# Reviewing a nanobody against an AlpA family phage regulatory protein

The surface this nanobody covers on its target, a bacterial AlpA family phage regulatory protein, has three parts: a serine-rich stretch near the N-terminus, a leucine-rich helix end with the residues that follow it, and the C-terminal helix and tail. Every structure here, and every gain, loss or tie, is a computational estimate rather than a measurement.

Target: MNKTEATPTAQSQTSISSAPRLDTAGIAALLGCTRQHVTSRLTKRVDFPKPFINVSRRIRYWRTSDVRAWMGKAK

Starting nanobody: QVQLVESGGGLVQAGGSLRLSCAASGFTVRSYNMYWYRQAPGKEREWVAAIYKDGGSTEYADSVKGRFTISRDNAKNTVYLQMNSLKPEDTAVYYCYVYIGEPYWGQGTQVTVSA

Here is the predicted structure of the unmutated complex.
């Protein structure tokens, strides 16, 4: 689908579109891996970004931009 | 073994166009999310565009929306970045990227946009 970018004003799914924040399922979708890989491996890495909302284990959100920046680091 | 090889970079005047290619081997591009990143001199590598395995939906950084288009040709196992209306600030090394349990990068292709 070759759609001109529109601001995703009502698209608040955890899937890959322009969501400004991600939960662990959203991170998994962004990377193309399992949620288990995210929760058991990635979020435990010292270099992985901290969630900017961290109320509980179930209520944790990361900025999408922070996750994308982490992906872009050469390591 | 996973390998990504970018090509298609070059020198172009502002307002011009280029198409970058990323030839992939060791995996099927249709089955994985694929990305373009770029790194301008003195800056950190930044995300540019994504094409997702689920349905092939696409996303773009705000700075390139409406000018760049990511696409793929599954038969050729290749991902493309069509860059139109190029600006001097698009000058960078462009990298193809895939995450398959760990990150894999191409070697990059230089794009230089002169005023």
């Amino acid at each position: 689908m070759n759609k001109t970018e529109a601001t995703p004003t009502a698209q608040s799914q955890t899937s890959i579109s322009s969501a400004p924040r991600l939960d662990t399922a959203g991170i998994a979708a962004l990377l193309g891996c399992t949620r288990q890989h995210v929760t058991s491996r990635l979020t435990k890495r010292v270099d992985f970004p901290k969630p900017f909302i961290n109320v509980s284990r179930r209520i944790r959100y990361w900025r999408t931009s922070d996750v994308r920046a982490w992906m872009g680091k050469a390591k | 073994q996973v390998q990504l090889v970018e090509s298609g970079g070059g020198l172009v005047q502002a307002g011009g166009s280029l198409r970058l290619s990323c030839a992939a081997s060791g995996f099927t591009v249709r089955s994985y999310n694929m990305y373009w990143y770029r790194q301008a001199p003195g800056k950190e590598r930044e995300w540019v565009a994504a094409i997702y395995k689920d349905g092939g939906s696409t996303e773009y950084a705000d700075s390139v929306k409406g000018r760049f288009t990511i696409s793929r040709d599954n038969a050729k196992n290749t991902v493309y970045l069509q860059m139109n209306s190029l600006k001097p600030e698009d000058t960078a090394v462009y990298y193809c990227y895939v995450y398959i349990g760990e990150p894999y990068w191409g070697q990059g292709t230089q794009v230089t946009v002169s005023a």

Numbering is sequential along each chain and follows no antibody scheme. All replacements are in the binder.

In the starting model, the binder's CDR1 residues N33 and Y35 hydrogen-bond to the target backbone around L30. In CDR2, Y52 lies against target I16 and L30, and E59 forms a salt bridge with target R68. CDR3 places Y99 against target L31, C33 and H37. Framework residues Y37, W47 and W105 help cover the target's C-terminal helix.

## 1. Y97→E

The predicted interaction between the target and the Y97→E variant suffers badly. The CDR3 tyrosine rests against target M71 and hydrogen-bonds to its backbone, whereas the glutamate variant cannot be placed on the target with confidence. A plausible reason is the cost of burying a negative charge beside a nonpolar methionine. The starting design stays.

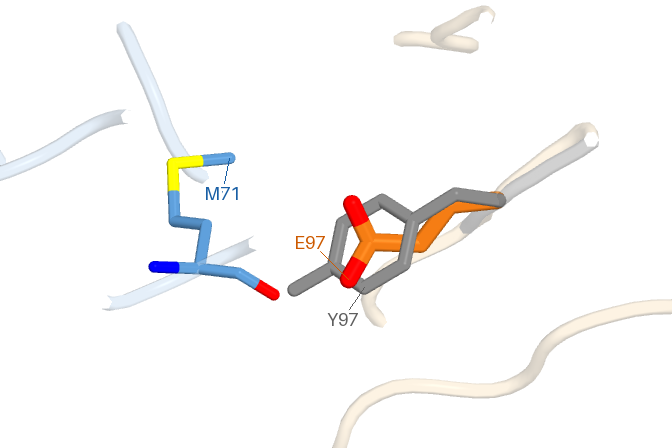
Y97→E beside target M71, with the variant laid onto the earlier pose, the old side chain gray, the new one orange and the target blue. Each close-up shows one of several predicted models, with close polar atoms joined by dashes; the text follows the consensus of the predictions, so the two can differ.

## 2. S57→R

With S57→R, the binder is predicted to grip the target better. The CDR2 serine only grazes target I16. Arginine reaches farther, hydrogen-bonding to the backbone of target T14 and to S17. A long hydrogen-bond donor seems to suit this stretch, which is rich in hydroxyl and carbonyl oxygens. S57→R is carried forward.

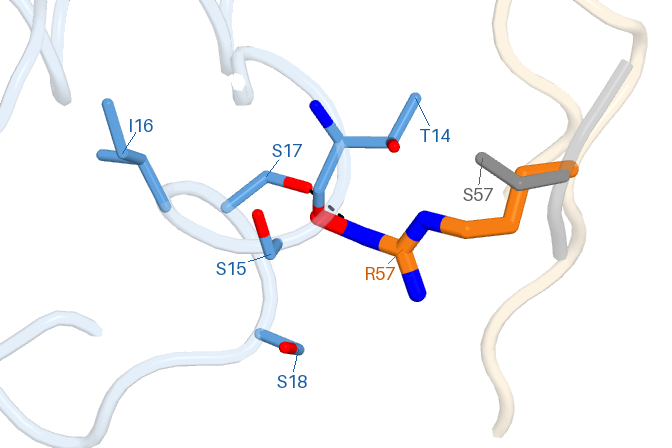
S57→R with target T14, S15, I16, S17 and S18.

## 3. Y52→F/G101→D

Relative to the best design so far, Y52→F/G101→D makes the nanobody a poorer predicted binder. In CDR2, phenylalanine keeps the tyrosine's contact with target L30 but, lacking a hydroxyl, loses the hydrogen bond to target S17. In CDR3, aspartate presses against target H37, which glycine hardly reaches. Binder E59 also gains a hydrogen bond to target S15. Either replacement could cause the decline, and neither is kept.

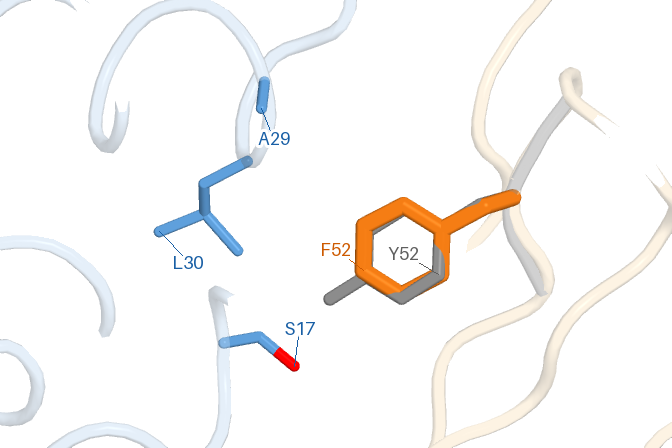
Y52→F near target S17, A29 and L30, with the old binder laid onto the new pose.

## 4. Y52→S/G101→H

When it comes to Y52→S/G101→H, modelled binding gets worse. Serine touches target I16 but gives up the tyrosine's contacts with target S17 and L30. Histidine, like the glycine before it, only brushes target H37. The binder settles differently, and its E59 loses the salt bridge to target R68. These losses may explain the result, though the pair cannot be separated. Both are dropped.

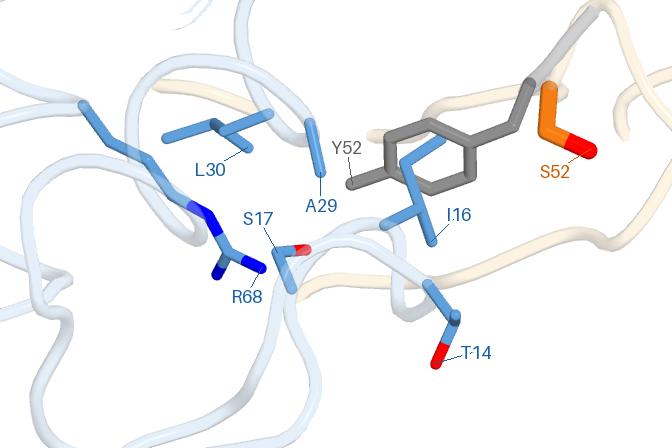
Y52→S among target T14, I16, S17, A29, L30 and R68.

## 5. P103→Q

The P103→Q variant should bind less tightly than the best design so far. The CDR3 proline sits against A74 and K75 in the target's tail, while glutamine merely skims target W70, M71, K73 and K75. Binder W105 loses its hydrogen bond to the target A74 backbone, although binder K53 and Y97 gain backbone bonds. A flexible polar side chain probably fits this largely nonpolar spot poorly. Proline stays.

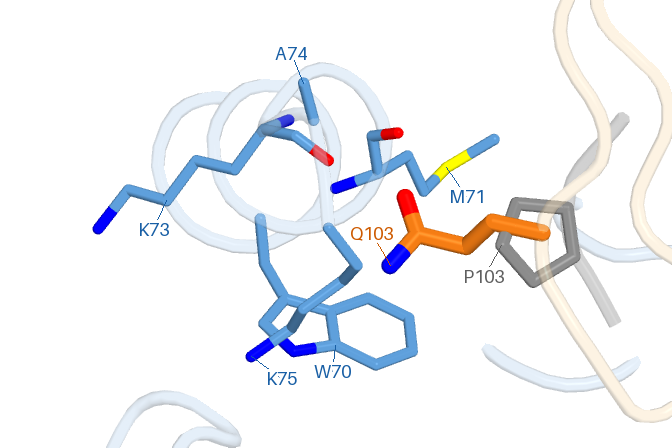
P103→Q with target W70, M71, K73, A74 and K75.

## 6. Y97→T

The computed interaction between the target and the Y97→T variant benefits. Threonine keeps the tyrosine's contact with target M71, and other binder residues close in: R45 on target G72, Y99 on W70, and P103 on M71 as it leaves K75. A small, uncharged side chain may let the C-terminal helix sit closer without the cost suspected for glutamate. Y97→T joins S57→R.

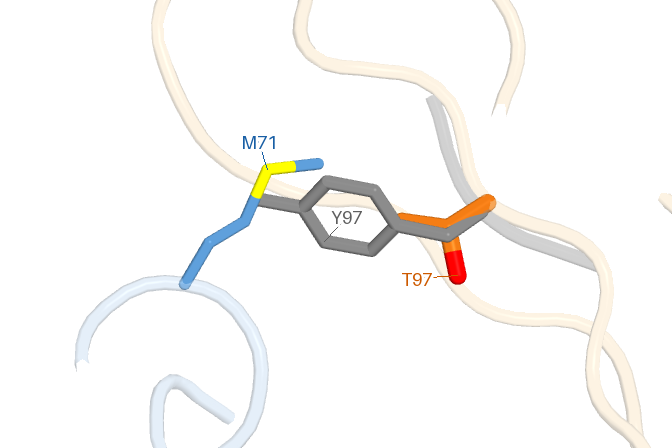
Y97→T beside target M71.

## 7. N33→K/P103→F

With N33→K/P103→F, the binder is expected to grip the target far worse. Lysine preserves the asparagine's hydrogen bonds to the backbone of target A29 and L30, and also leans on L30 and G32. Phenylalanine adds target L31 and W70 to the proline's M71 and A74. However, the binder moves: its Y52 loses target L30 and R68, and its T97 loses M71. Local gains apparently come at the expense of the overall fit, and the pair is discarded.

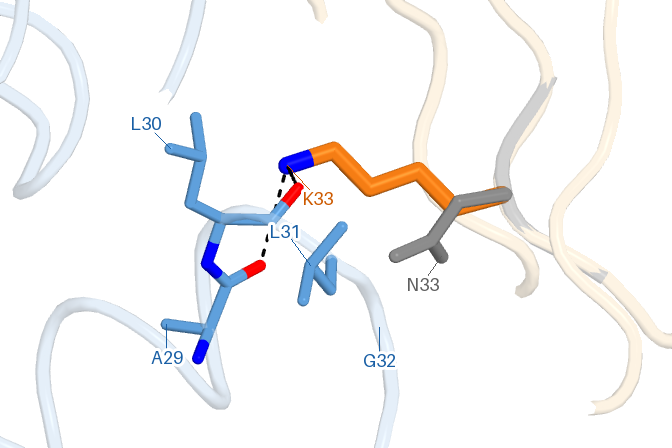
N33→K near target A29, L30, L31 and G32, with the old binder laid onto the new pose.

## 8. Y35→L/R57→N

Compared with the best design so far, Y35→L/R57→N gives a roughly equivalent predicted binder. Leucine loses the tyrosine's hydrogen bond to the target L30 backbone and has only glancing contact with M71, which binder Y99 now covers. Asparagine grazes target T14, but the arginine is also only loosely engaged in this comparison, so its hydrogen bonds vary between models. Opposing effects could be cancelling. Neither replacement is adopted.

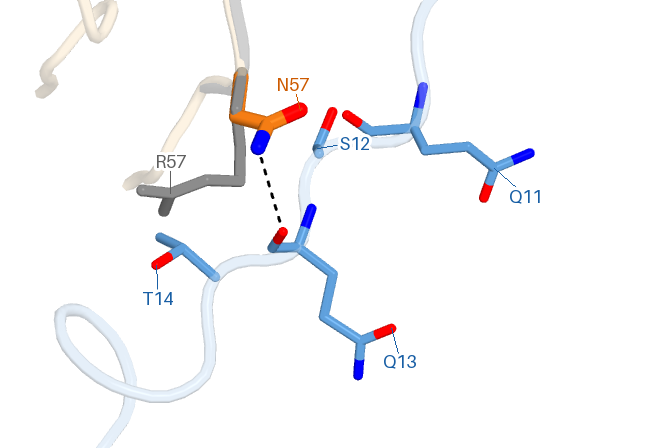
R57→N near target Q11, S12, Q13 and T14, with the old binder laid onto the new pose.

## 9. N33→S/Y35→V

For N33→S/Y35→V, predicted binding gets worse. Serine loses the asparagine's bonds to the backbone of target A29 and L30 and only brushes L31 and G32. Valine has no lasting hold where tyrosine meets target L30 and M71. The binder repositions, with K53 reaching target G32 and Y99 trading target L42 for M71. Shortening both side chains may leave CDR1 with too little purchase. The pair is set aside.

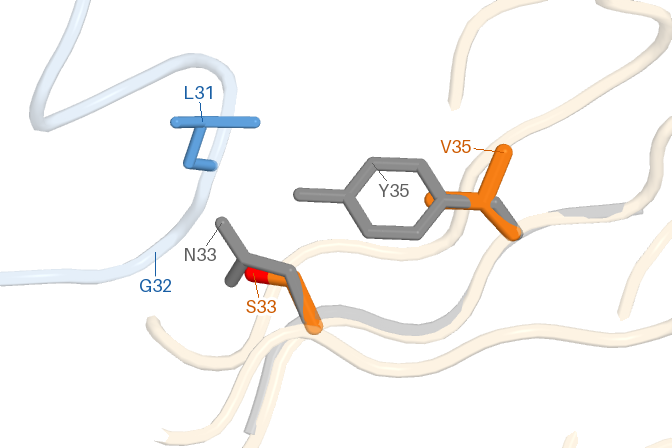
N33→S/Y35→V near target L31 and G32, with the old binder laid onto the new pose.

## 10. Y32→N/Y35→T

The Y32→N/Y35→T variant should bind more tightly than the best design so far. Binder position 32 makes no consistent target contact before or after, and threonine gives up the tyrosine's contacts with target L30 and M71. Binder Y99 again exchanges target L42 for M71, and binder Y52 loses its hydrogen bond to target R68. The contacts do not explain the gain, and neither replacement can be credited alone. Both are carried forward.

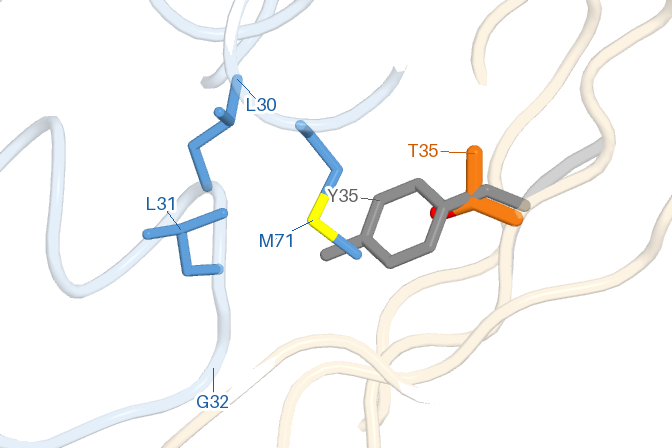
Y35→T with target L30, L31, G32 and M71.

## 11. Y52→H

The modelled interaction between the target and the Y52→H variant is essentially unaffected. Histidine keeps the hydrogen bond to target S17 but lacks the tyrosine's close fit against S17 and L30. Binder N33 gains contact with target L31 and G32, while binder E59 loses a hydrogen bond to target S18. A smaller ring that still hydrogen-bonds appears sufficient here. With nothing gained, tyrosine stays.

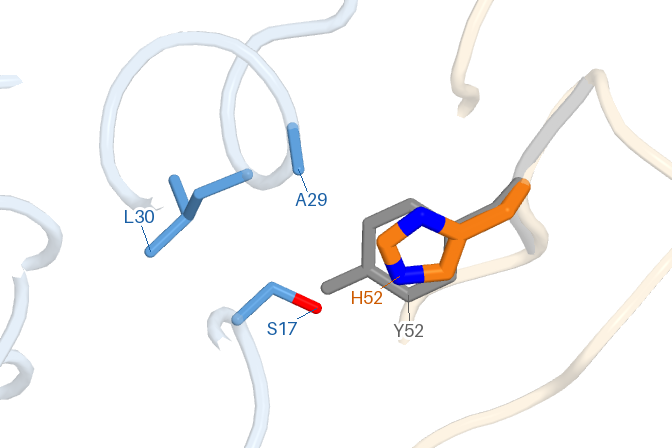
Y52→H near target S17, A29 and L30, with the old binder laid onto the new pose.

## 12. N33→V/P103→F

With N33→V/P103→F, the binder is predicted to grip the target better. Valine exchanges the asparagine's backbone hydrogen bonds for nonpolar contact with target L31 and G32. Phenylalanine again spans target L31, W70, M71 and A74. Binder R45 gains a bond to the target G72 backbone and K53 meets target G32, while binder T97 and Y99 release M71, and Y99 also leaves W70.

The contrast with trial 7 suggests that compact valine fits where long, charged lysine does not, although binder positions 32 and 35 have also changed since then. Both replacements are kept.

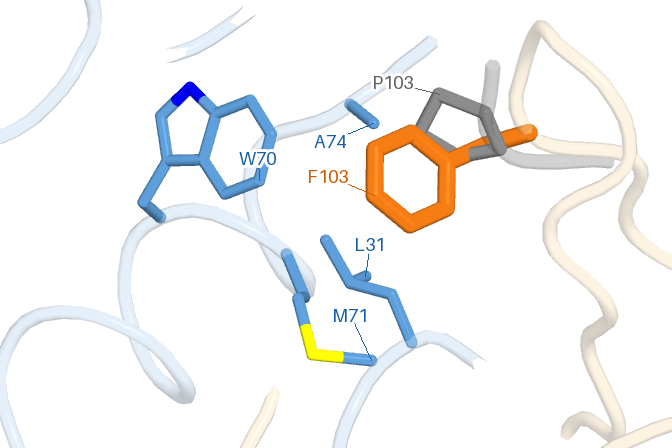
P103→F with target L31, W70, M71 and A74.

## 13. Y52→D/R57→K

Relative to the best design so far, Y52→D/R57→K leaves predicted binding about equal. Aspartate trades the tyrosine's contacts with target S17 and L30 for S15 and I16. Both it and the lysine hydrogen-bond to the I16 backbone, replacing the arginine's bonds to target S15 and S17. Binder K53 loses target G32, and E59 loses its salt bridge. The serine-rich stretch seems to accept more than one polar arrangement. The pair is not adopted.

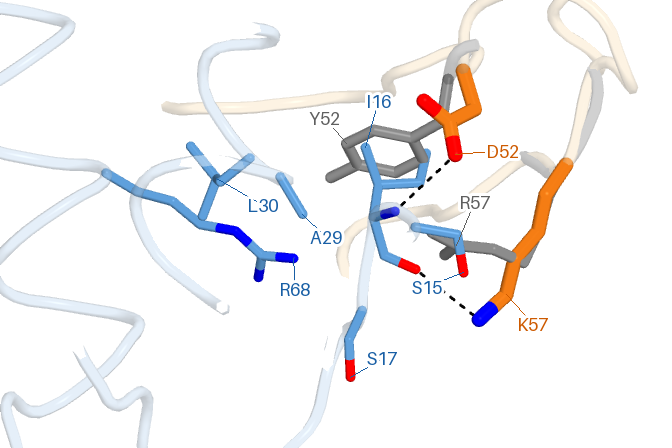
Y52→D/R57→K among target S15, I16, S17, A29, L30 and R68.

## 14. R57→S/Y99→W

As for R57→S/Y99→W, computed binding gets much worse. Serine falls short of target S15 and S17, to which arginine hydrogen-bonds. Tryptophan retains target L31 and L42 but loses the tyrosine's contact with C33 and its hydrogen bond to H37. The serine undoes the gain of trial 2, so tryptophan's share of the decline is uncertain. Neither is kept.

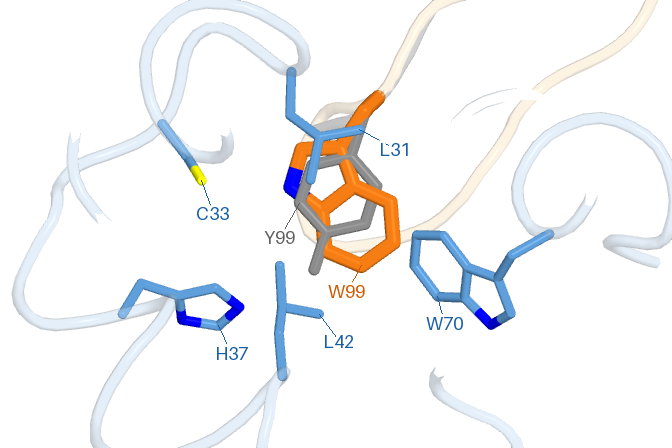
Y99→W with target L31, C33, H37, L42 and W70.

## 15. Y52→F/F103→H

The Y52→F/F103→H variant should bind far less tightly than the best design so far. At binder position 52, phenylalanine keeps target L30 and swaps S17 for I16. At 103, histidine still meets target W70, M71 and A74 but loses L31. A smaller, more polar ring may cover this hydrophobic patch poorly, but Y52→F also features in the decline of trial 3 and could contribute. Both are dropped.

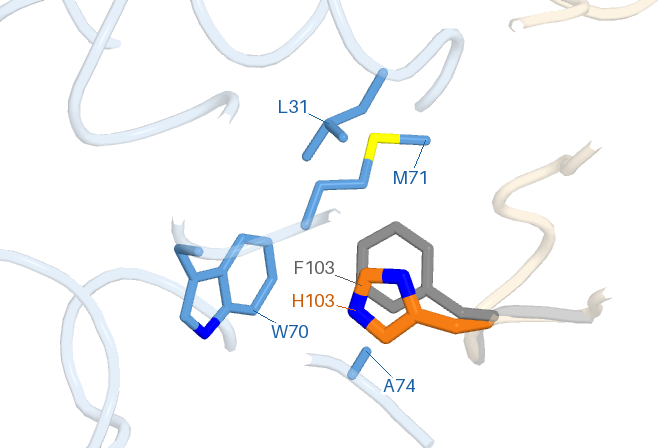
F103→H with target L31, W70, M71 and A74.

## 16. V33→Y

The predicted interaction between the target and the V33→Y variant suffers heavily. Valine lies against target L31 and G32, while tyrosine lies against L30 and L31. The binder is displaced, its Y52 losing target L30 and its K53 losing all hold on target G32. As lysine also accompanies a displacement in trial 7, there is probably little room here for a large side chain. Valine stays.

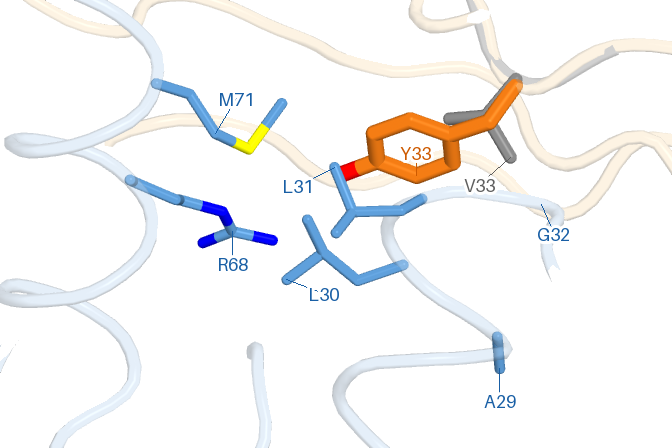
V33→Y among target A29, L30, L31, G32, R68 and M71, with the old binder laid onto the new pose.

## 17. K53→Y/Y99→V

With K53→Y/Y99→V, the binder is expected to grip the target far worse. The lysine hydrogen-bonds to the target G32 backbone, and Y99 covers target L31, C33, H37 and L42. The variant has no reliable placement, so its contacts are unknown. Valine is likely too short and lacks a hydroxyl for H37, but the replacement at 53 may matter too. Neither is kept.

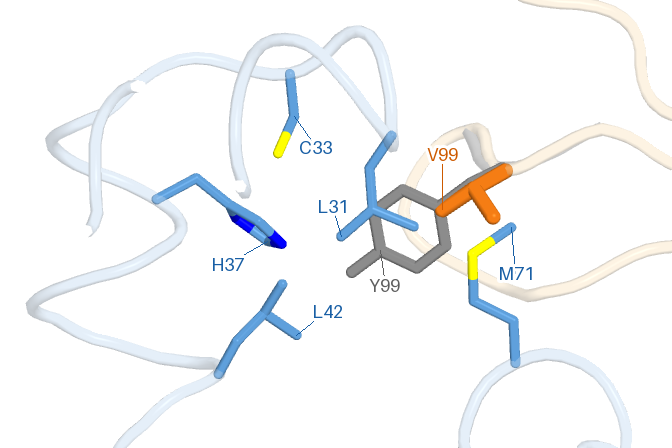
Y99→V near target L31, C33, H37, L42 and M71, with the variant laid onto the earlier pose.

## The best design overall

The best design comes from trial 12 and carries Y32→N/N33→V/Y35→T/S57→R/Y97→T/P103→F. It is predicted to bind far better than the starting nanobody, and its interface is modelled with confidence.

Final sequence: QVQLVESGGGLVQAGGSLRLSCAASGFTVRSNVMTWYRQAPGKEREWVAAIYKDGGRTEYADSVKGRFTISRDNAKNTVYLQMNSLKPEDTAVYYCTVYIGEFYWGQGTQVTVSA

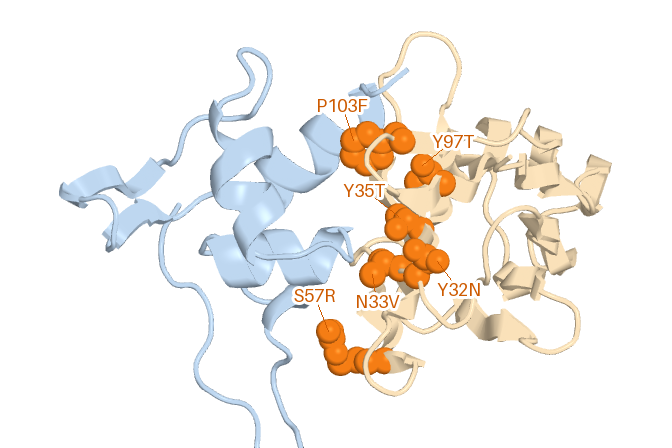
The final complex, with the target pale blue, the binder pale orange and side chains that differ from the start shown as orange spheres.

## What this target wants from a binder

The predictions favor aromatic cover around target L31. Binder F103 spans target L31, W70, M71 and A74, while Y99 covers L31, C33 and L42 and hydrogen-bonds to H37. Support for both comes from paired replacements, so their individual weight is uncertain.

Nearby, the models prefer compact, uncharged side chains: valine at binder position 33, against target L31 and G32, and threonine at 97. Threonine at 35, paired with asparagine at 32, is also favored, for reasons the contacts leave open.

At the target's serine-rich stretch, they favor polar side chains with reach, such as binder R57 and E59, the latter also pairing with target R68. Position 52 accepts tyrosine, histidine or, alongside K57, aspartate. Binder K53 holds the target G32 backbone, and framework Y37, R45, W47 and W105 hold the C-terminal helix and tail, though none of these framework positions is varied.

The clearest things to avoid, each predicted to weaken binding on its own, are glutamate at binder position 97, tyrosine at 33 and glutamine at 103. Replacing Y99, or putting phenylalanine or serine at 52, also accompanies predicted losses, though only in pairs.